# Reading a nanobody interface on Wag31

Our target is Wag31, a cell wall synthesis protein from the Mycobacteriaceae. The site we care about combines helical surface with neighbouring loops, and it offers hydrophobic side chains bordered by charges of both signs.

Here is the target sequence, which may be just one domain: MGDGELTAEDLRNVTFEKPPWGKRGYDEKSVQDFVALAARRLDGRGHLSAEDVRAVRFNKPPFGKRGFDEQQVDALLDDIAAAIADLDA

And here is our starting nanobody: QVQLVESGGSLVQPGGSLRLSCAASGRGLRPKAMGWFRQAPGKEREFVAAISFSGGSTNYADSAKGRFTLSRDNTKNTVYLQMNSLKPDDTAVYYCAANVVPTGGGDPEDYMYWGQGTQVTVSS

Folding the sequences together gives this model.
Amino acid sequence: MGDGELTAEDLRNVTFEKPPWGKRGYDEKSVQDFVALAARRLDGRGHLSAEDVRAVRFNKPPFGKRGFDEQQVDALLDDIAAAIADLDA
Amino acid sequence: QVQLVESGGSLVQPGGSLRLSCAASGRGLRPKAMGWFRQAPGKEREFVAAISFSGGSTNYADSAKGRFTLSRDNTKNTVYLQMNSLKPDDTAVYYCAANVVPTGGGDPEDYMYWGQGTQVTVSS
């Protein structure tokens, strides 16, 4: 396999911006927890599937918190699903 | 901030029964599978039983089959482990675990959230 692919280390280092002012994004802790689960899978541990990644839904953050930008998180989830699908191919 | 709270661990005599419960609460990702692992002193954590909330399928370790029954409250993120015919080698700390996807197998790496454990002691 020749290409640089999304790796567990990439997921451990990922950061997200806050959503646009006046908007609330995805709950930060939920996103961080799920990305950590995905990193385990990219390290060859566990059984998280691409279908599971595509199905995950995050709540809004608690009152007073802005959360992570939804578009950035959604884009990463697409990349994670593709990476896991490649592992399963 | 999903939290798993176990209860029901106790001291019982061999042949006795216990019912463990685990409630998931807090904000965040809703569990889609929950289960139980246990760890005896000096041993590795081992799978006991799990239930997928998708379809309600259950999975049991060989050591639990026929003696333990895992069930779920239909309306809550709560699971129960009914343990019958307890033996001294069932002595362990029992940990509740939850996954945010429907995978309810025996691999602890699939589980995102863990409780702090409840002690079960089977001794005469």

Every structure and binding change we discuss is computed rather than measured. Numbering runs sequentially along each chain, without an antibody scheme.

At the outset, the binder's CDR1 loop rests L29 against target S30, F34 and F58. Its CDR3 loop sets V100, V101 and M112 on the patch around target F34, L37 and L48, while the binder's acidic D107, E109 and D110 face target R40 and the loop from R45 to H47. Each mutant is built on the best design so far, the incumbent, and compared with it.

## CDR3 along the target's H47 to A55 stretch

The thing to know about V101L/P102L is that it is predicted to strengthen the interaction. The longer L101 keeps target L48 and D52 and also reaches H47. Where proline only grazes target D52, L102 hydrogen-bonds to it through the backbone and leans on target E51, plausibly helped by the amide hydrogen that proline lacks. Binder K32 also gains a hydrogen bond to the target's A55 backbone. Both replacements carry forward.

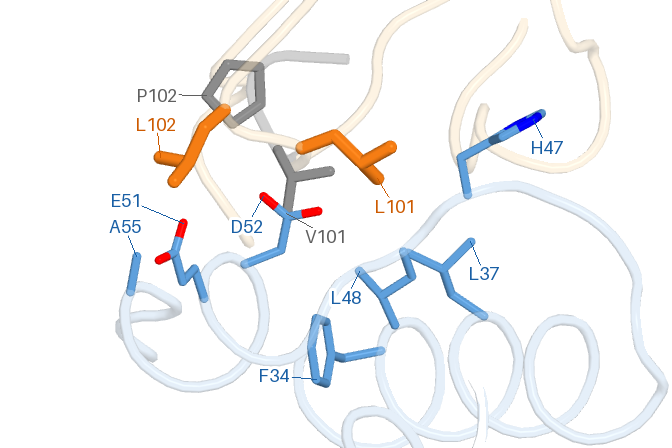
V101L/P102L near target H47, L48, E51 and D52, with old side chains gray, new ones orange and target residues blue. Dashes in these pictures mark polar contacts in a single prediction; the text goes by what most predictions agree on, which may be fewer bonds.

Against the target, K32E/D110E is predicted to perform far worse than the incumbent. There, K32 bonds to the target's A55 backbone, and D110 nestles against target G46 and H47, bonding to the histidine's backbone and side chain. The mutant has no reliable placement, so we cannot tell whether the charge reversal or the longer acid is responsible.

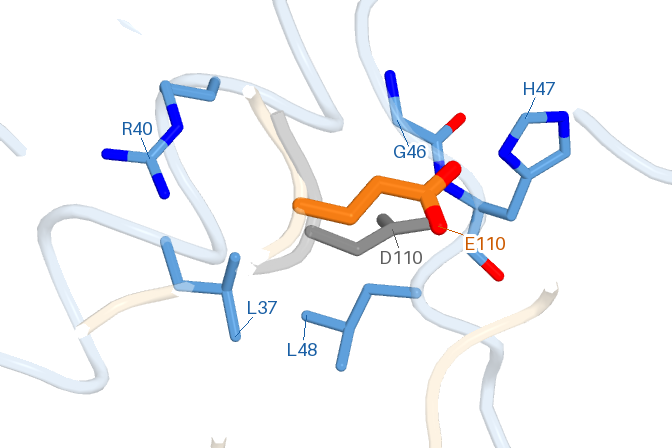
D110E, laid onto the earlier design's pose, near target G46, H47 and L48.

For R27E/D110E, the predicted binding outlook is strongly negative. In the incumbent, R27 bonds to the target's P61 backbone and lies against P62; the mutant's pose is too uncertain to read. Suspicion falls on the recurring D110E, whose extra methylene could spoil the fit at target H47, although each of these mutants also reverses a charge.

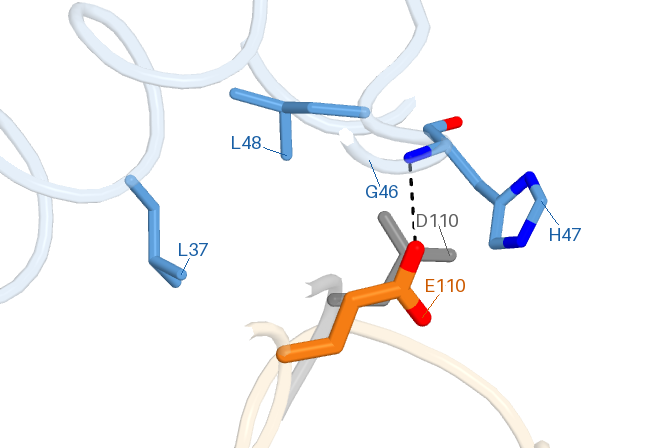
D110E beside target L37, G46, H47 and L48.

## The helical surface and its charged borders

The thing to know about T103V/M112I is that it improves predicted binding. Neither threonine nor valine at binder position 103 holds a steady target contact, and I112 touches target D33 and L37 just as methionine does. The contacts leave the gain unexplained, though a less flexible isoleucine might cost less to immobilize. This becomes the incumbent.

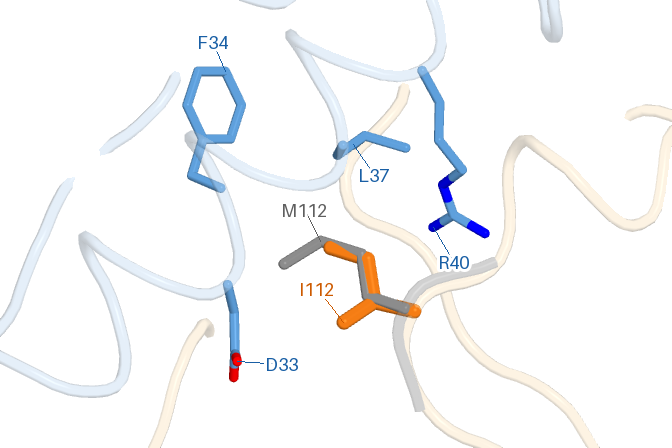
M112I among target D33, F34, L37 and R40.

G28L/L102I performs far worse than the incumbent in the prediction, with no dependable bound arrangement. Beforehand, G28 skims target S30 and N59, and L102 engages target E51 and D52. Leucine may crowd the space that glycine occupies, or isoleucine's branch near the backbone may distort CDR3.

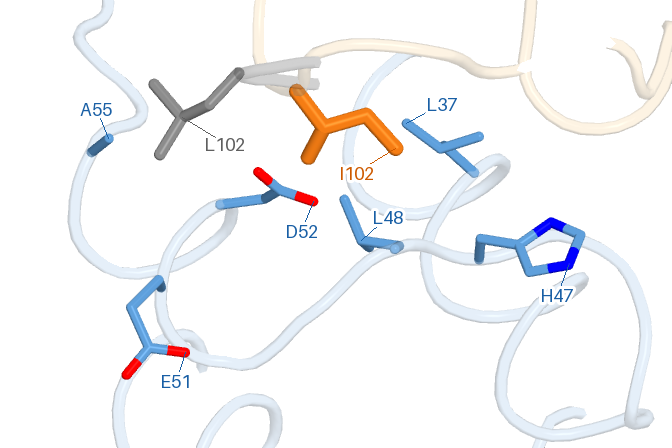
L102I, laid onto the earlier design's pose, near target E51, D52 and A55.

For L102R/E109D, the computed outlook is negative. R102 forms a salt bridge with target E51 and keeps the backbone bond to D52. The shorter D109 retains the bridge to target R45 but trades the one to R40 for a backbone hydrogen bond. Elsewhere, binder K32 loses target A55, and binder I112 loses target D33. Notice that an attractive new charge pair need not improve the whole interface.

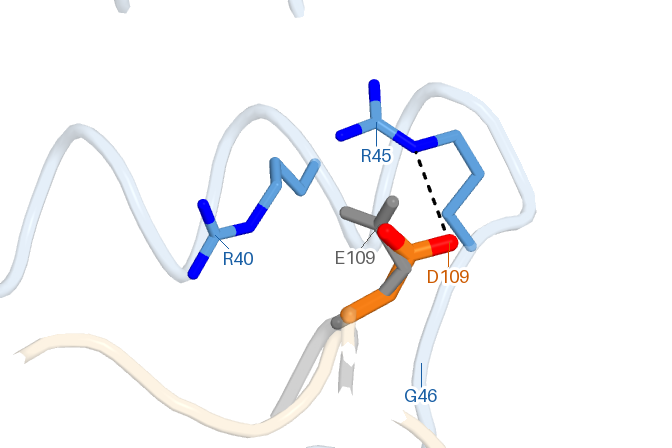
E109D beside target R40, R45 and G46.

The thing to know about K32N/L102M is that it is expected to weaken the interaction. Methionine preserves leucine's contacts with target E51 and D52, but N32 gives up lysine's bond to the target's A55 backbone. Asparagine is probably too short to reach, though we cannot clear the methionine of blame.

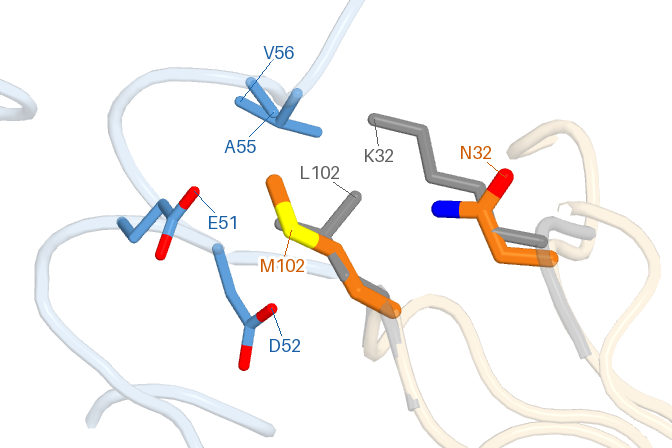
K32N/L102M near target E51, D52, A55 and V56.

Against the target, D107Q/I112R is modelled to fare far worse than the incumbent. D107 normally touches and hydrogen-bonds to target H47, while I112 sits on target D33 and L37. No trustworthy pose emerges for the mutant. Removing the acid could matter, as could putting a long, charged arginine against a leucine.

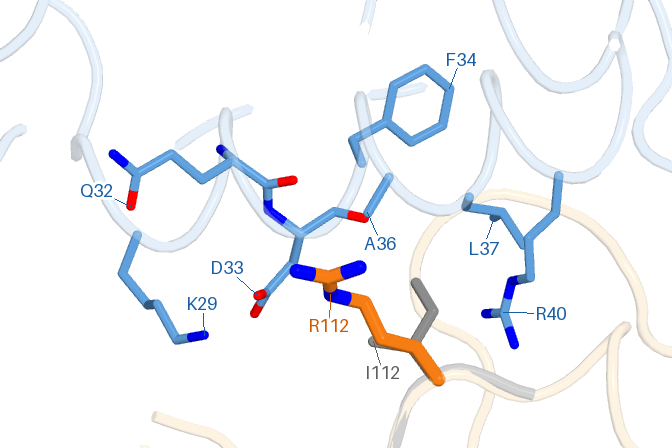
I112R, laid onto the earlier design's pose, near target D33, F34, L37 and R40.

With K32I/L102F, the predicted outlook is sharply negative, and the new contacts cannot be assigned. Isoleucine has no side-chain donor to replace lysine's bond to target A55. Phenylalanine is hydrophobic like leucine, but its rigid ring may fit poorly beside target E51 and D52.

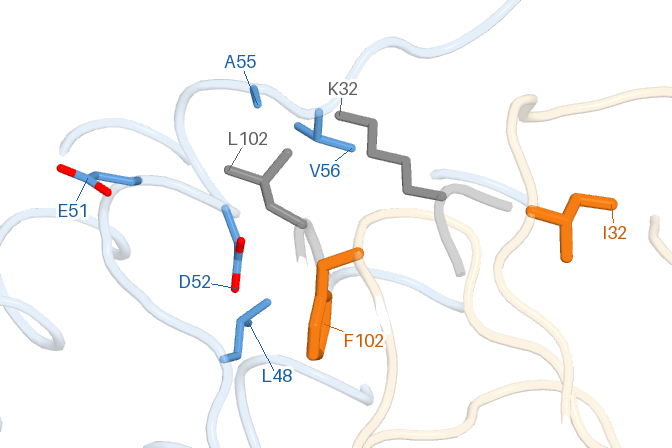
K32I/L102F near target L48, E51, D52 and A55.

## Around target H47 and the E51–D52 pair

The thing to know about D107N/I112A is that it greatly weakens predicted binding, leaving no credible pose. Asparagine keeps roughly the shape of the aspartate that meets target H47, but drops its charge. Alanine removes most of the side chain that covers target L37. Either loss could contribute.

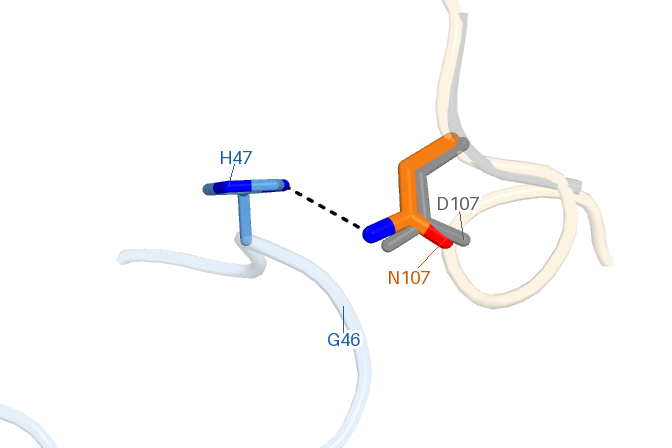
D107N beside target G46 and H47.

G28T/L102E is predicted to perform far below the incumbent. T28 only brushes target S30 and N59, as glycine does. E102, however, loses leucine's contact with target E51 and its backbone bond to D52, and binder K32 lets go of target A55. A reasonable inference is that the new acid is repelled by the target's acidic pair.

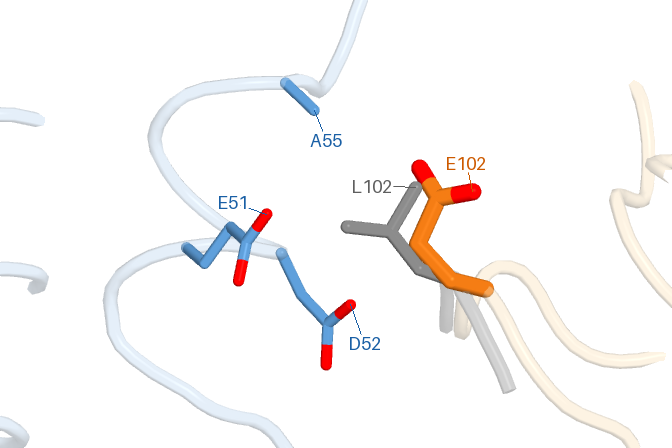
L102E beside target E51, D52 and A55.

For G28N/D107H, the modelled outlook is strongly negative, and the binder cannot be placed with confidence. Asparagine adds bulk where glycine passes target S30 and N59, while histidine puts a ring where aspartate bonds to target H47. Both positions look sensitive, but we have not seen either changed alone.

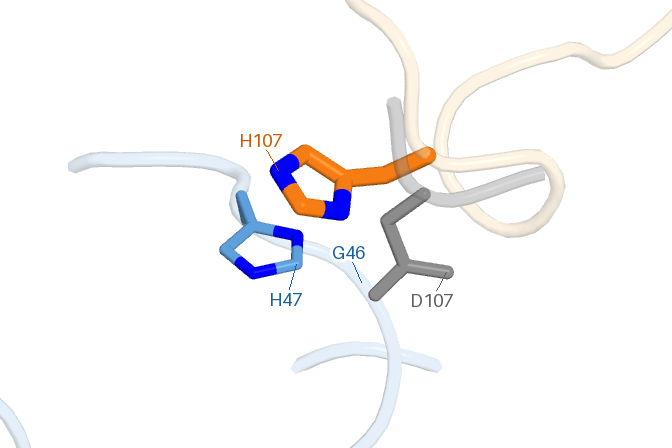
D107H beside target G46 and H47.

The thing to know about L101I/L102T is that it weakens the computed interaction. I101 still meets target H47, L48 and D52. T102 keeps the backbone bond to target D52 but no longer rests on E51, and binder K32 loses its bond to target A55. Perhaps threonine is too small to supply leucine's packing.

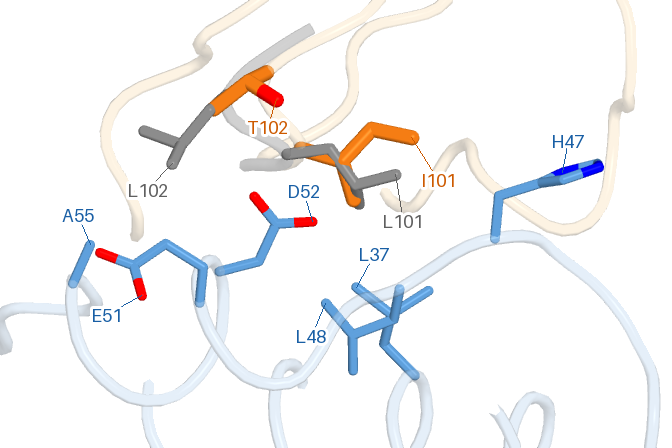
L101I/L102T near target H47, L48, E51 and D52.

## The acidic stretch of CDR3

Against the target, N99T/E109D is predicted to perform better than the incumbent. Binder position 99 has no lasting target contact before or after. D109 again keeps the salt bridge to target R45 and swaps the R40 bridge for a backbone hydrogen bond. So aspartate is acceptable here, which casts suspicion on L102R in the earlier pairing. T99 might help shape the loop, but we cannot divide the credit. Both replacements carry forward.

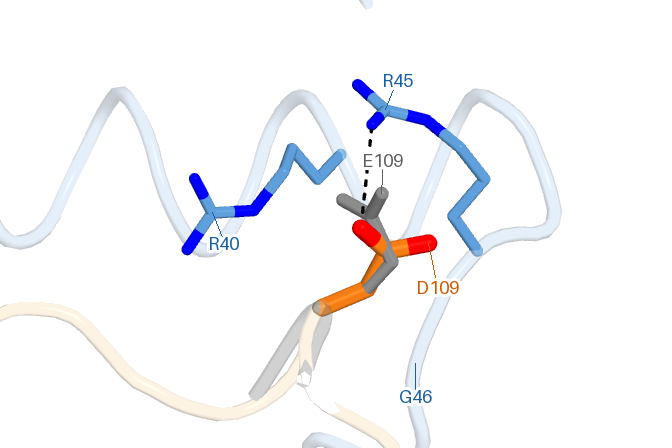
E109D with target R40, R45 and G46.

For D107N/D110L, the expected outlook is strongly negative, with no reliable pose. Both aspartates hydrogen-bond to target H47 in the incumbent. The mutant removes both charges, and leucine's side chain cannot hydrogen-bond at all, so it plausibly dismantles the polar grip on that loop.

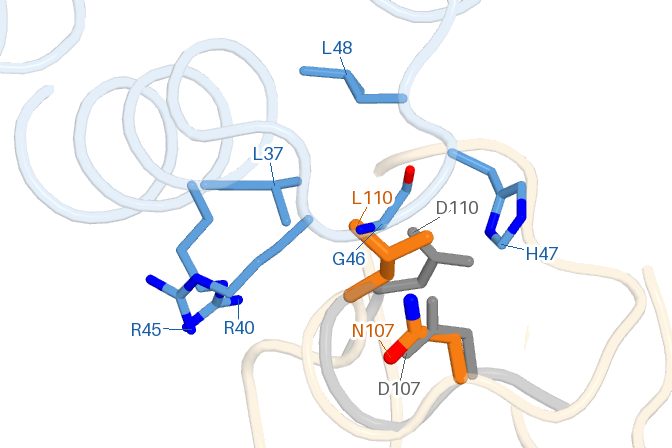
D107N/D110L, laid onto the earlier design's pose, near target R45, G46 and H47.

## CDR1 and CDR3 around the hydrophobic patch

The thing to know about L29V/I112Q is that it is predicted to weaken the interaction greatly. V29 keeps target S30 and F58, adding a backbone bond to S30, but loses target D33 and F34. Q112 still touches target L37, now with a polar side chain. Binder Q1 gains a hydrogen bond to target D33, while binder R27 and D107 lose theirs to target K60 and H47. Poorer hydrophobic packing may be unsettling both loops.

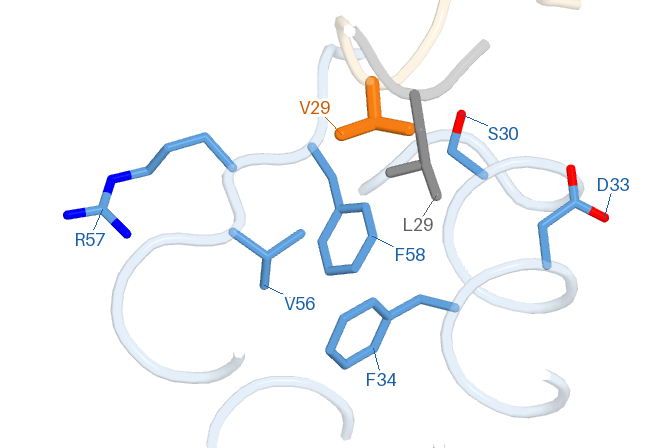
L29V among target S30, D33, F34 and F58.

R27A/I112L performs on par with the incumbent in the prediction. Alanine gives up arginine's salt bridge to target D27, its bond to the target's K60 backbone and its contact with P62. L112 keeps target L37 and picks up D33, which binder L29 releases. Either the arginine's contacts are worth little or leucine compensates. The incumbent stays.

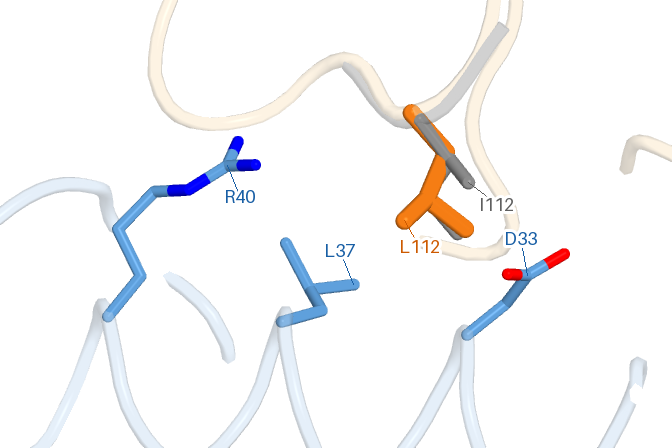
I112L beside target D33, L37 and R40.

For L101V/D110E, the predicted outlook is strongly negative. V101 keeps target L48 and D52 but falls short of H47. E110 still bonds to that histidine's side chain, yet loses the bond to its backbone and the close fit against target G46 and H47. Binder D107 shifts its hydrogen bond from target H47 to the G46 backbone. With charge unchanged, side-chain length seems to be what matters.

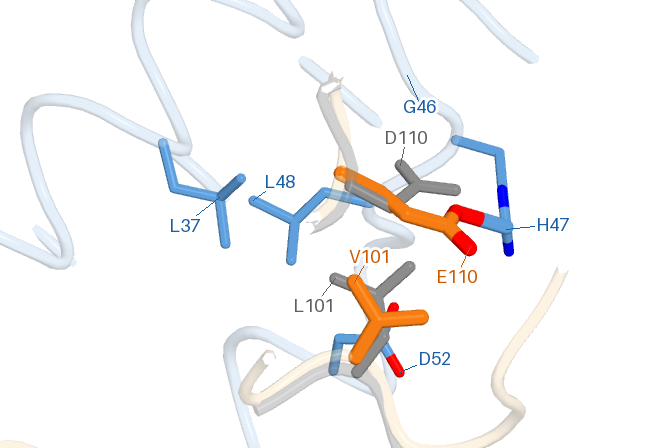
L101V/D110E near target G46, H47, L48 and D52.

## The whole interface

The best design carries N99T/V101L/P102L/T103V/E109D/M112I. It is predicted to bind far better than the start, and its interface is modelled with confidence.

Here is its sequence: QVQLVESGGSLVQPGGSLRLSCAASGRGLRPKAMGWFRQAPGKEREFVAAISFSGGSTNYADSAKGRFTLSRDNTKNTVYLQMNSLKPDDTAVYYCAATVLLVGGGDPDDYIYWGQGTQVTVSS

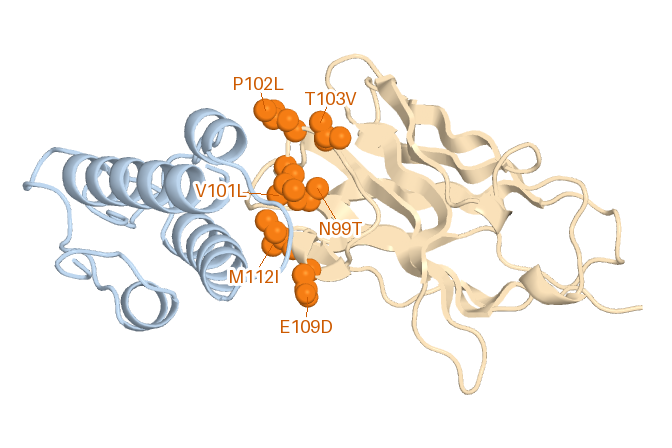
The final complex, with the target pale blue, the binder pale orange and side chains that differ from the start as orange spheres.

So what does Wag31 want from a binder? Our replacements all come in pairs, so each preference is an inference. The predictions favor hydrophobic coverage: binder L29 and V100 on target F34, binder L101 across target H47 and L48, and isoleucine or perhaps leucine at binder position 112 on target L37. They also favor leucine at binder position 102, with its backbone bonded to target D52, and binder K32 reaching the target's A55 backbone.

On the polar side, they favor short acids, with binder D107 and D110 holding target H47 and binder D109 pairing with target R45. Binder R27 may be dispensable despite its contacts.

The predictions argue against lengthening or neutralizing the binder's aspartates at 107 and 110, adding bulk at G28, shortening L29 or replacing K32. They also disfavor tiny, polar or charged side chains at binder position 112, and an acid facing target E51 and D52. Even conservative swaps deserve care, because this site appears to select for shape as well as chemistry.